# Changing a minibinder against 4-carboxymuconolactone decarboxylase

The target is a bacterial 4-carboxymuconolactone decarboxylase.

Target sequence: MSPDDTHADTYEAGLQLRREVLGHAHVERSLGQVTEFSRPIQELVTEYCWGAVWTREGLPRETRSLINLAMLTALNRTHELGVHVRGAINNGVSVQEIQEVLMQTAIYVGVPAALESFRVAERVITEMKAAAAEAAATDEATTASAPGETAATRA

Starting binder: SDDDAGLSPAERRANRRLRSLVLLARWGLEQEGGVPSPELAAILRVVLEMARNPVLREAYIRRKGETDESFDALYEAFKDAADRA

Here is the predicted structure of the unmutated complex.
């Protein structure tokens, strides 16, 4: 496999994993905002962050999400924290696990940063619950005529 | 992931959605207490529908820390909550 083929495969794996973790709609918005100026950093993120690191077998995706929440709290990156709280929930991280990580940061990062991260996390989770409720109401209205389908086909 | 082994792409998507909805439903029940809101009840009903799919149930249970017993307890708690709404 040539170096060019290896980078293309890594990029594609990264894009798929990025969409699975952060959510398809979020990633499509991010990709749609890419400009000629930002393209190189966005390609690097998709290939190396997602394709080369997140794909590694050594830690589960849930664990990687939790590590990111702690690091982003330490860096006071509240926008990125919100993105990764959403990704953590999408990735199967529980609200209790998020709470425990943020409690850990109160000690090893500092209480003010942890308090801000708690506010951001609660807001994002509340927004996700509201969005899920809206989607569920739409699904009920849409699926009234098809009761025989398995739930897997509706996802 | 290893938890998703043997699932079709559609089944993997549904399993991730089920996991997320369970997390959000549990959070909602802890925050609201009492009679679930209409919004929470809608989430509960979708979860209950999805949980009847044995492929999704087994995939959910393969998650670390889950058992048939913990899932059945969760299912019954969600059903009881949905019935109150």
């Amino acid at each position: 496999m040539s170096p060019d083929d290896t980078h293309a495969d890594t990029y594609e794996a990264g894009l798929q994993l990025r969409r699975e973790v952060l959510g398809h709609a979020h990633v499509e918005r991010s990709l749609g905002q890419v400009t000629e100026f930002s393209r190189p950093i966005q390609e690097l993120v998709t290939e190396y962050c997602w394709g080369a690191v997140w794909t590694r077998e050594g830690l589960p995706r849930e664990t990687r999400s939790l590590i990111n929440l702690a690091m982003l709290t330490a860096l006071n990156r509240t926008h990125e924290l919100g993105v990764h709280v959403r990704g953590a929930i999408n990735n199967g991280v529980s609200v209790q696990e998020i709470q425990e990580v943020l409690m850990q940061t109160a000690i090893y990062v500092g209480v003010p940063a942890a308090l801000e991260s708690f506010r951001v996390a609660e807001r994002v989770i509340t927004e996700m619950k509201a969005a899920a409720a809206e989607a569920a109401a739409t699904d009920e209205a849409t699926t009234a005529s098809a009761p025989g389908e398995t739930a897997a086909t509706r996802a | 992931s290893d938890d998703d082994a043997g699932l079709s792409p559609a089944e993997r998507r549904a399993n991730r959605r089920l996991r997320s909805l369970v997390l959000l439903a549990r959070w909602g029940l802890e925050q609201e207490g009492g009679v679930p809101s209409p919004e929470l009840a809608a989430i509960l009903r979708v979860v209950l529908e999805m949980a009847r799919n044995p492929v999704l149930r087994e995939a959910y249970i393969r998650r670390k820390g889950e058992t048939d017993e913990s899932f059945d307890a969760l299912y019954e708690a969600f059903k009881d909550a949905a019935d109150r709404a």

Every structure and outcome here is a computed prediction, and none comes from a laboratory measurement.

## Mutant 1

In the binder's first helix, L23 rests on target G92 and S94, while N15 and R19 have no steady contact. Is the N15L, R19M, L23S mutant predicted to bind worse than the starting baseline?

No, far better, and it becomes the baseline. M19 lies against target G92, and S23 touches target I89 and hydrogen-bonds to the backbone of V93. A closer fit around this loop may explain the gain, though no change is isolated.

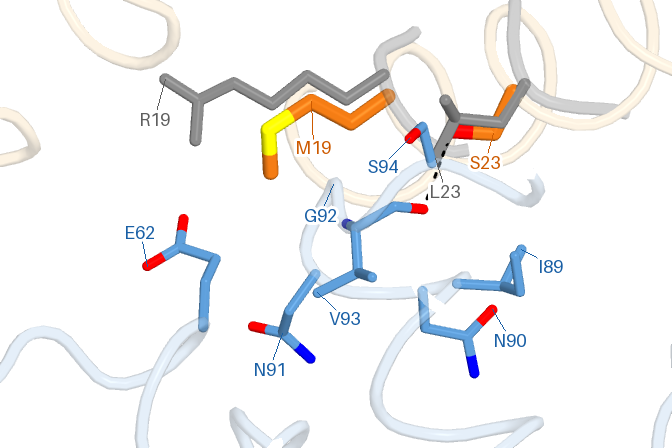
L23S and R19M near target I89, G92 and V93, with old side chains gray, new ones orange and target residues blue. Throughout, dashed lines are the polar contacts of just the one model drawn; only those that persist from model to model count as bonds in the text.

## Mutant 2

Binder S20 touches target I89, V46 touches target A136, and K64 hydrogen-bonds to the backbone of target G92. Do S20L, V46Y and K64T give the target a stronger partner?

No, a far weaker one is predicted. No reliable bound arrangement emerges, so crowding by the larger leucine or tyrosine is only a guess.

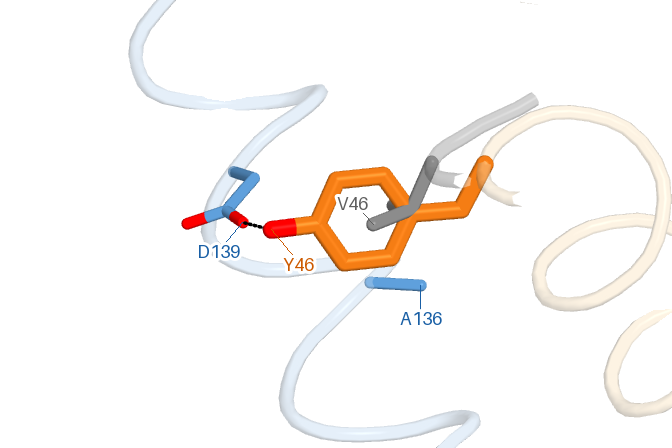
V46Y beside target A136 and D139.

## Mutant 3

Binder M19 and S20 meet target G92 and I89, respectively. How do M19D and S20R affect the bound state?

It is greatly destabilised in the prediction. Both positions keep their partners and binder S23 gains a hydrogen bond to the backbone of target V95, but binder L24 loses target I89. Burying charged groups here is probably costly.

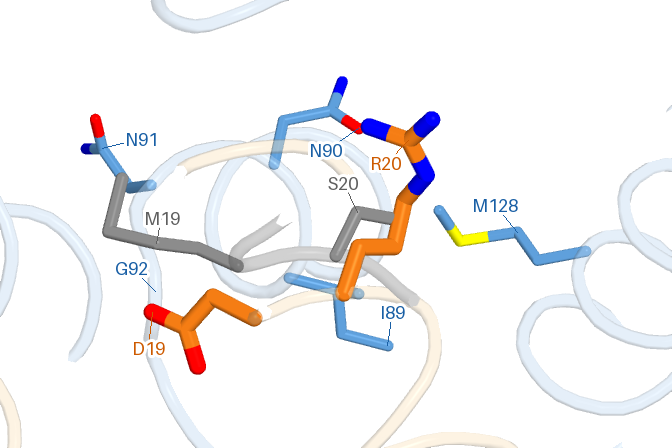
S20R and M19D near target I89 and G92.

## Mutant 4

Binder R12 has no steady contact, while L40 and R45 in the second helix graze target K129 and E140. What impact do R12A, L40P and R45K have on predicted binding?

Negative, most likely. K45 still grazes target E140 and binder E39 gains target A130, but binder E32 loses its salt bridge to target K129. Proline, which lacks a backbone NH, may disturb the helix.

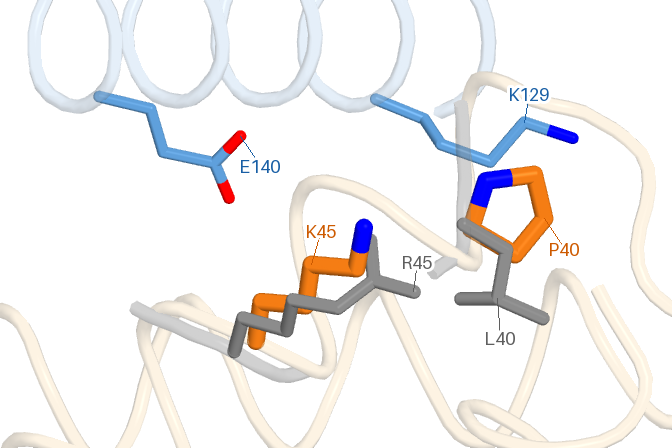
R45K and L40P with target K129 and E140.

## Mutant 5

Binder R16 touches target E20, R17 has no steady partner, and L24 nestles among target I89, M128 and K129. Would R16T, R17L and L24W tighten or loosen the modelled grip?

Loosen it greatly. The binder finds no dependable placement, perhaps because tryptophan is too large for the space that leucine fills.

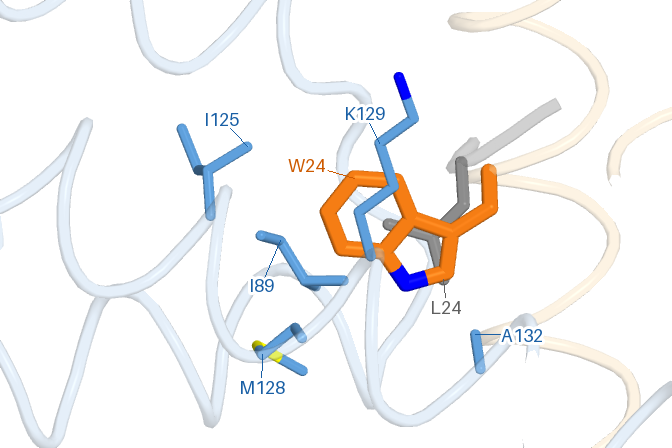
L24W among target I89, M128 and K129.

## Mutant 6

Binder R12 lacks a steady contact, whereas L24 meets target I89, M128 and K129. Are R12L and L24F expected to increase affinity?

No, little difference is expected, and the baseline stays. F24 keeps those partners and adds target V95 and A132, while binder I43 loses target K129. The site seems to accept a single ring without rewarding it.

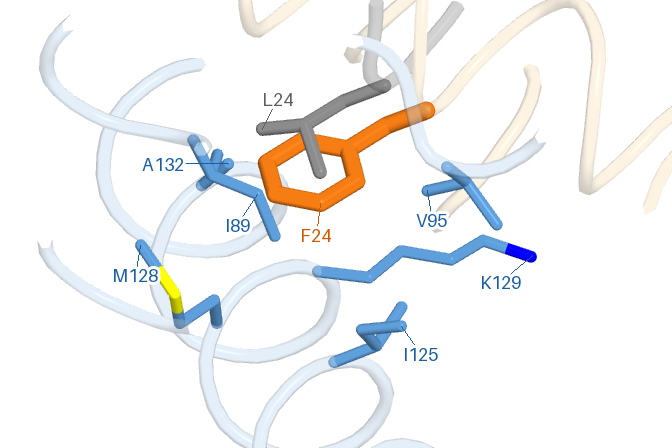
L24F with target I89, V95, M128, K129 and A132.

## Mutant 7

Binder L24, W27 and I43 surround target K129, also reaching target I89, V95 and A132, respectively. Is the L24A, W27Y, I43K mutant predicted to bind worse than the baseline?

Yes, far worse, with no convincing complex. Shrinking one hydrophobic side chain and replacing another with a charge may dismantle the centre of the interface.

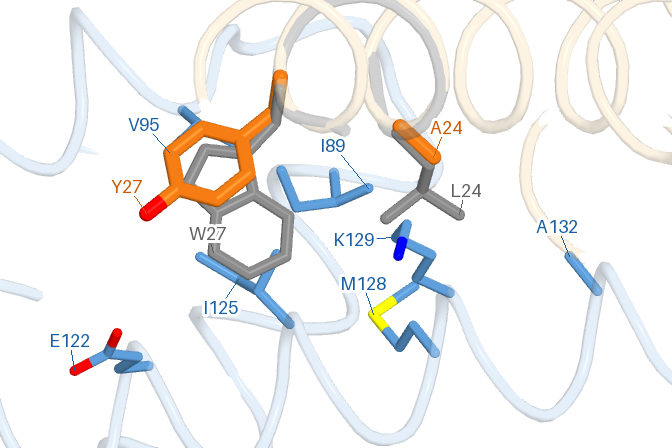
W27Y and L24A, laid onto the earlier design's pose, near target I89, V95 and K129.

## Mutant 8

Binder R16 lies against target E20. Does R16D give the target a stronger partner?

No, a weaker one is predicted. D16 loses that contact and only brushes target N90. Aspartate is short and negative, probably a poor match for a nearby glutamate.

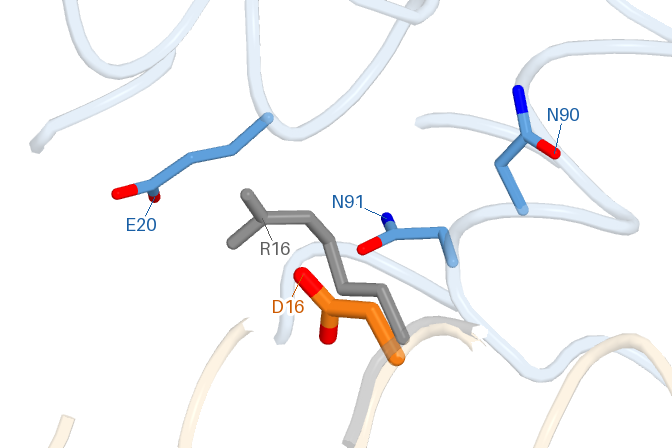
R16D near target E20 and N90.

## Mutant 9

Binder W27 covers target V95, I125, T126 and K129. How does W27Y affect the modelled bound state?

It is essentially unaltered, and the baseline stays. Y27 loses target T126 but keeps the rest, so the smaller aromatic ring appears sufficient.

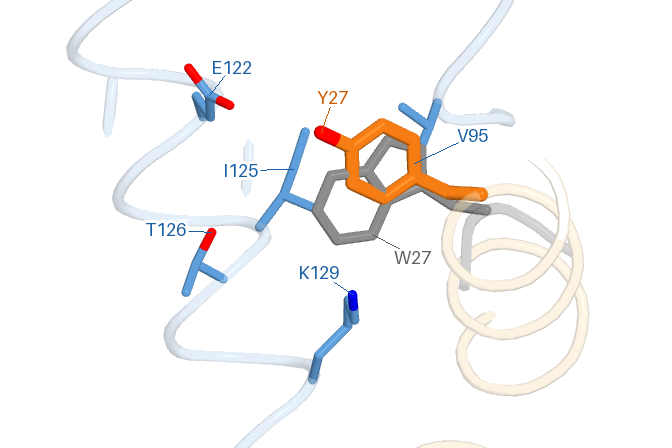
W27Y with target V95, I125, T126 and K129.

## Mutant 10

Binder S20 sits against target I89. What impact does S20A have on predicted binding?

Positive, most likely, and the change joins the baseline. A20 touches the same residue, so contacts alone do not explain the gain. Alanine favors helices and avoids placing a hydroxyl against a hydrophobic side chain, either of which could help.

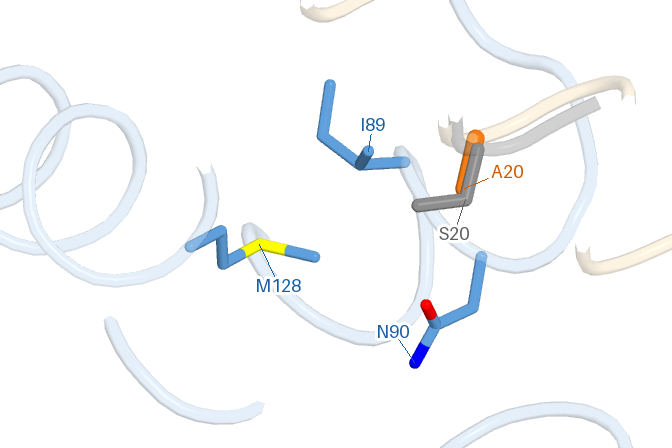
S20A beside target I89, N90 and M128.

## Mutant 11

Binder R16 touches target E20 near the like-charged target R61, Q31 grazes target E122, and K64 bonds to the backbone of target G92. Would R16A, Q31F and K64Y tighten or loosen the modelled grip?

Loosen it greatly. Y64 keeps the bond, but A16 only brushes target N90 and F31 has no steady partner. Binder S23 also swaps its hydrogen bond from target V93 to V95. Losing the arginine may contribute, as with R16D.

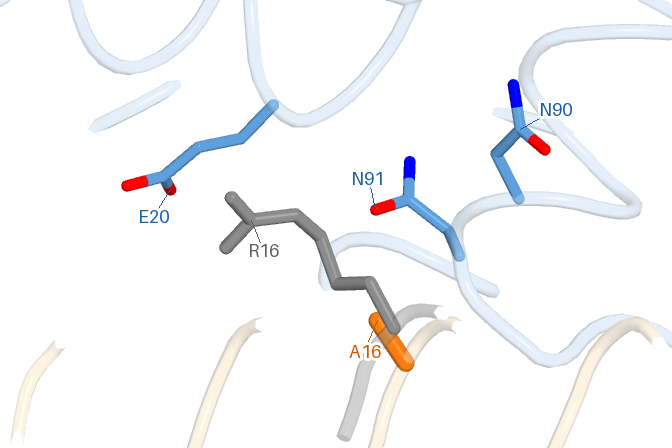
R16A near target E20 and N90.

## Mutant 12

Binder L18 has no steady contact, W27 covers the patch around target I125, and K64 bonds to target G92. Are L18F, W27Y and K64R expected to increase affinity?

No, a decrease is expected. R64 adds a salt bridge to target E97, but Y27 loses target T126 and binder R63 loses its bond to the backbone of target N91. Since W27Y alone is neutral, the other changes are likelier causes.

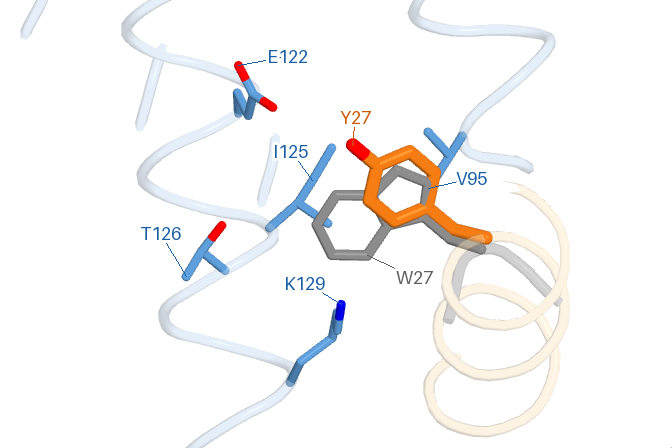
W27Y near target V95, I125 and T126.

## Mutant 13

Binder M19 touches target N91 and G92, A20 meets target I89, and W27 covers the target's I125 patch. Is the M19L, A20L, W27R mutant predicted to bind worse than the baseline?

Yes, far worse, with no trustworthy placement. Position 20 may lack room for leucine, and arginine probably suits the hydrophobic patch less than an aromatic ring does.

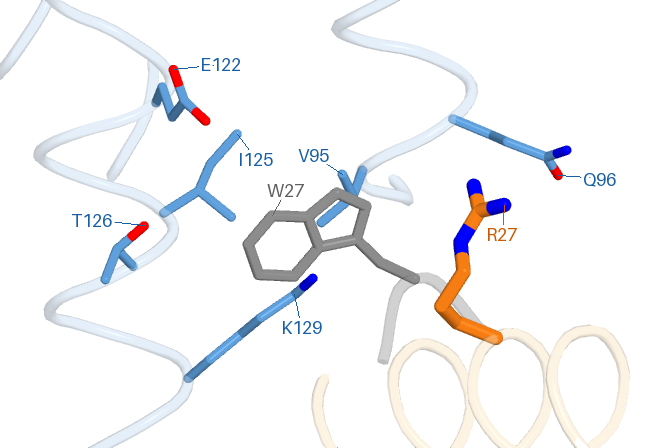
W27R near target V95, E122, I125 and K129.

## Mutant 14

Binder G28 grazes target K129, I43 meets target K129, A132 and A133, and R63 bonds to target E62 and N91. Do G28D, I43Y and R63H give the target a stronger partner?

No, an equivalent one is predicted, so the baseline stays. D28 forms a salt bridge with target K129, Y43 loses target A133, and H63 holds target E62 by a hydrogen bond in place of a salt bridge. Gains and losses may cancel.

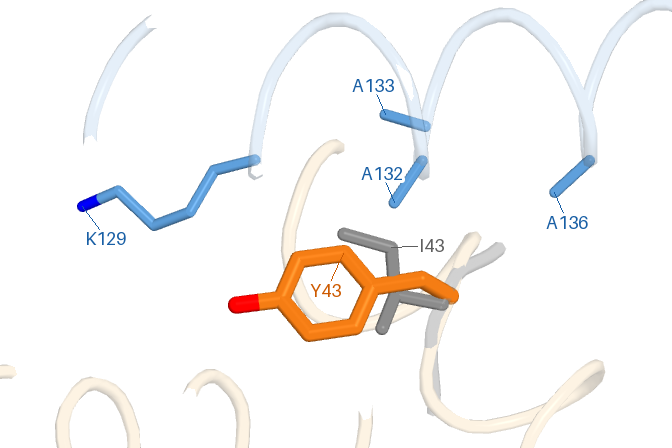
I43Y beside target K129, A132 and A133.

## Mutant 15

In the binder's third helix, K64 hydrogen-bonds to the backbone of target G92. How does K64R alone affect the bound state?

It is predicted to be destabilised. R64 keeps the bond and adds a salt bridge to target E97, so the contacts do not explain the loss.

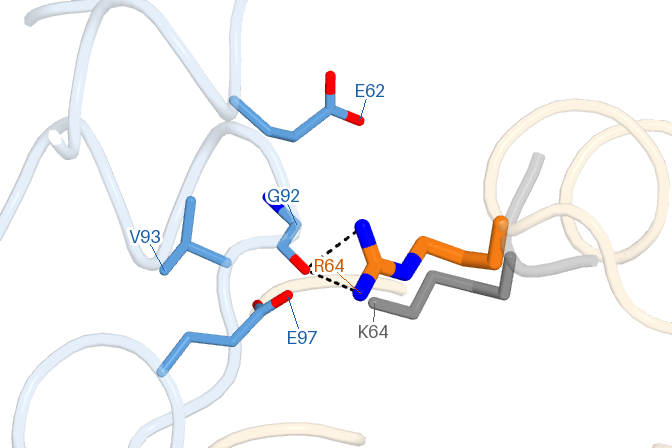
K64R with target G92 and E97.

## Mutant 16

Binder M19 rests on target N91 and G92, and G28 skims target K129. What impact do M19I and G28K have on predicted binding?

Strongly negative, most likely, and no reliable complex forms. The new lysine may repel target K129, while branched isoleucine may follow the loop less easily than flexible methionine.

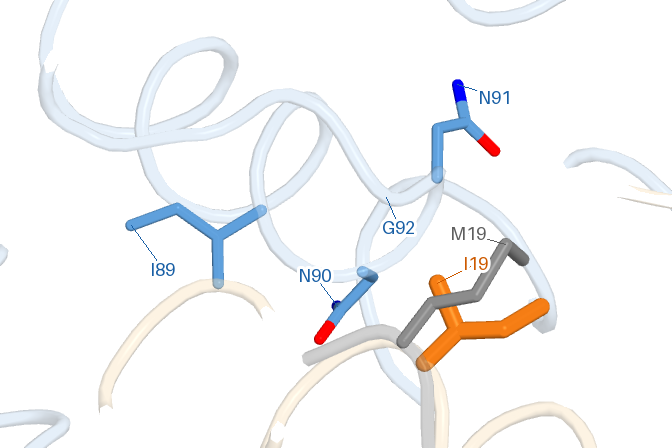
M19I near target N91 and G92.

## Mutant 17

Binder I43 lies against target K129, A132 and A133. Would I43K tighten or loosen the modelled grip?

Loosen it greatly. K43 hydrogen-bonds to the backbone of target M128, K129 and A131, but the binder shifts, and its R17 loses a salt bridge to target D139. The new bonds probably cannot repay the cost of burying a charge on this alanine-rich surface.

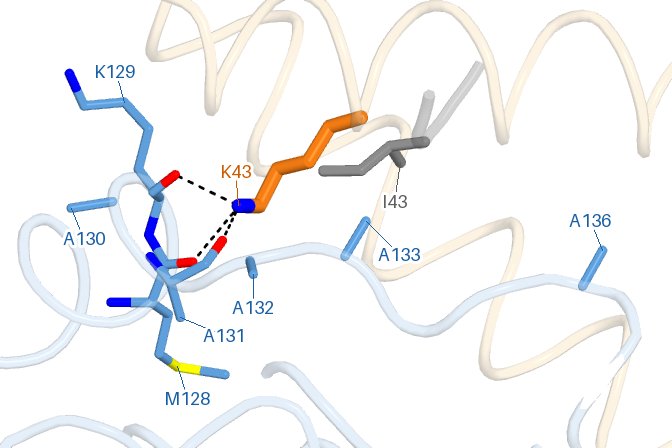
I43K near target M128, K129, A131 and A132.

## Mutant 18

Binder W27 covers target V95, I125, T126 and K129, while I43 meets target K129, A132 and A133. Are W27Y and I43L expected to increase affinity?

Yes, an increase is expected, and both are kept. Y27 retains its partners and hydrogen-bonds to target T126. L43 sits on target A132 and A133, and binder E39 and A42 now reach target A137. W27Y alone is neutral on an earlier baseline, so leucine, or the pairing, may seat the second helix better.

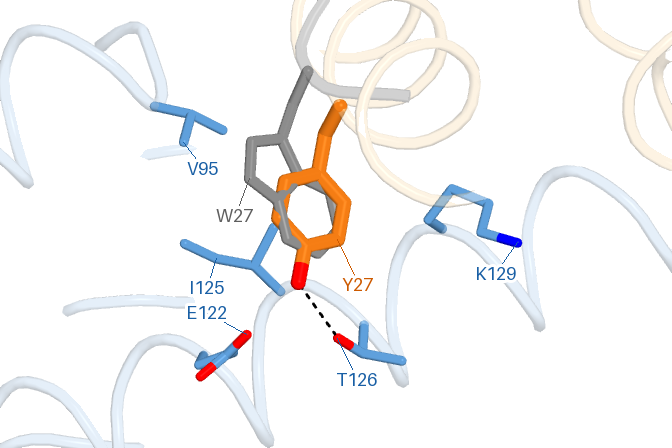
W27Y among target V95, I125, T126 and K129.

## What does this target want from a binder?

The best design is mutant 18, which carries N15L, R19M, S20A, L23S, W27Y and I43L and is predicted to bind far better than the start.

Final binder: SDDDAGLSPAERRALRRLMALVSLARYGLEQEGGVPSPELAALLRVVLEMARNPVLREAYIRRKGETDESFDALYEAFKDAADRA

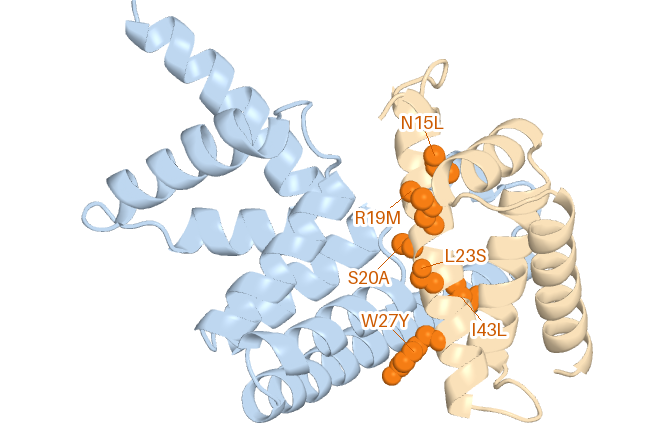
The final complex, with the target pale blue, the binder pale orange and side chains that differ from the start as orange spheres.

The predictions favor a largely hydrophobic centre. On the binder's first helix, that means small alanine at 20 against target I89, leucine or phenylalanine at 24 beside target M128, and an aromatic ring at 27 over target V95 and I125. Binder M19 and S23 are favored as part of a group with L15. On the second helix, an uncharged side chain at 43, leucine in the best design, suits target A132 and A133, with binder A42 and V46 against target A136.

Around this centre, the best model pairs binder E32, R45, R63 and K64 with target K129, E140, E62 and E97, respectively. Single changes favor arginine over aspartate at binder position 16 and lysine over arginine at 64, and strongly disfavor lysine at 43.

Less certainly, because these changes come in groups, the predictions disfavor bulk at 20, aspartate or isoleucine at 19, alanine or tryptophan at 24, positive charge at 27 or 28, and proline at 40.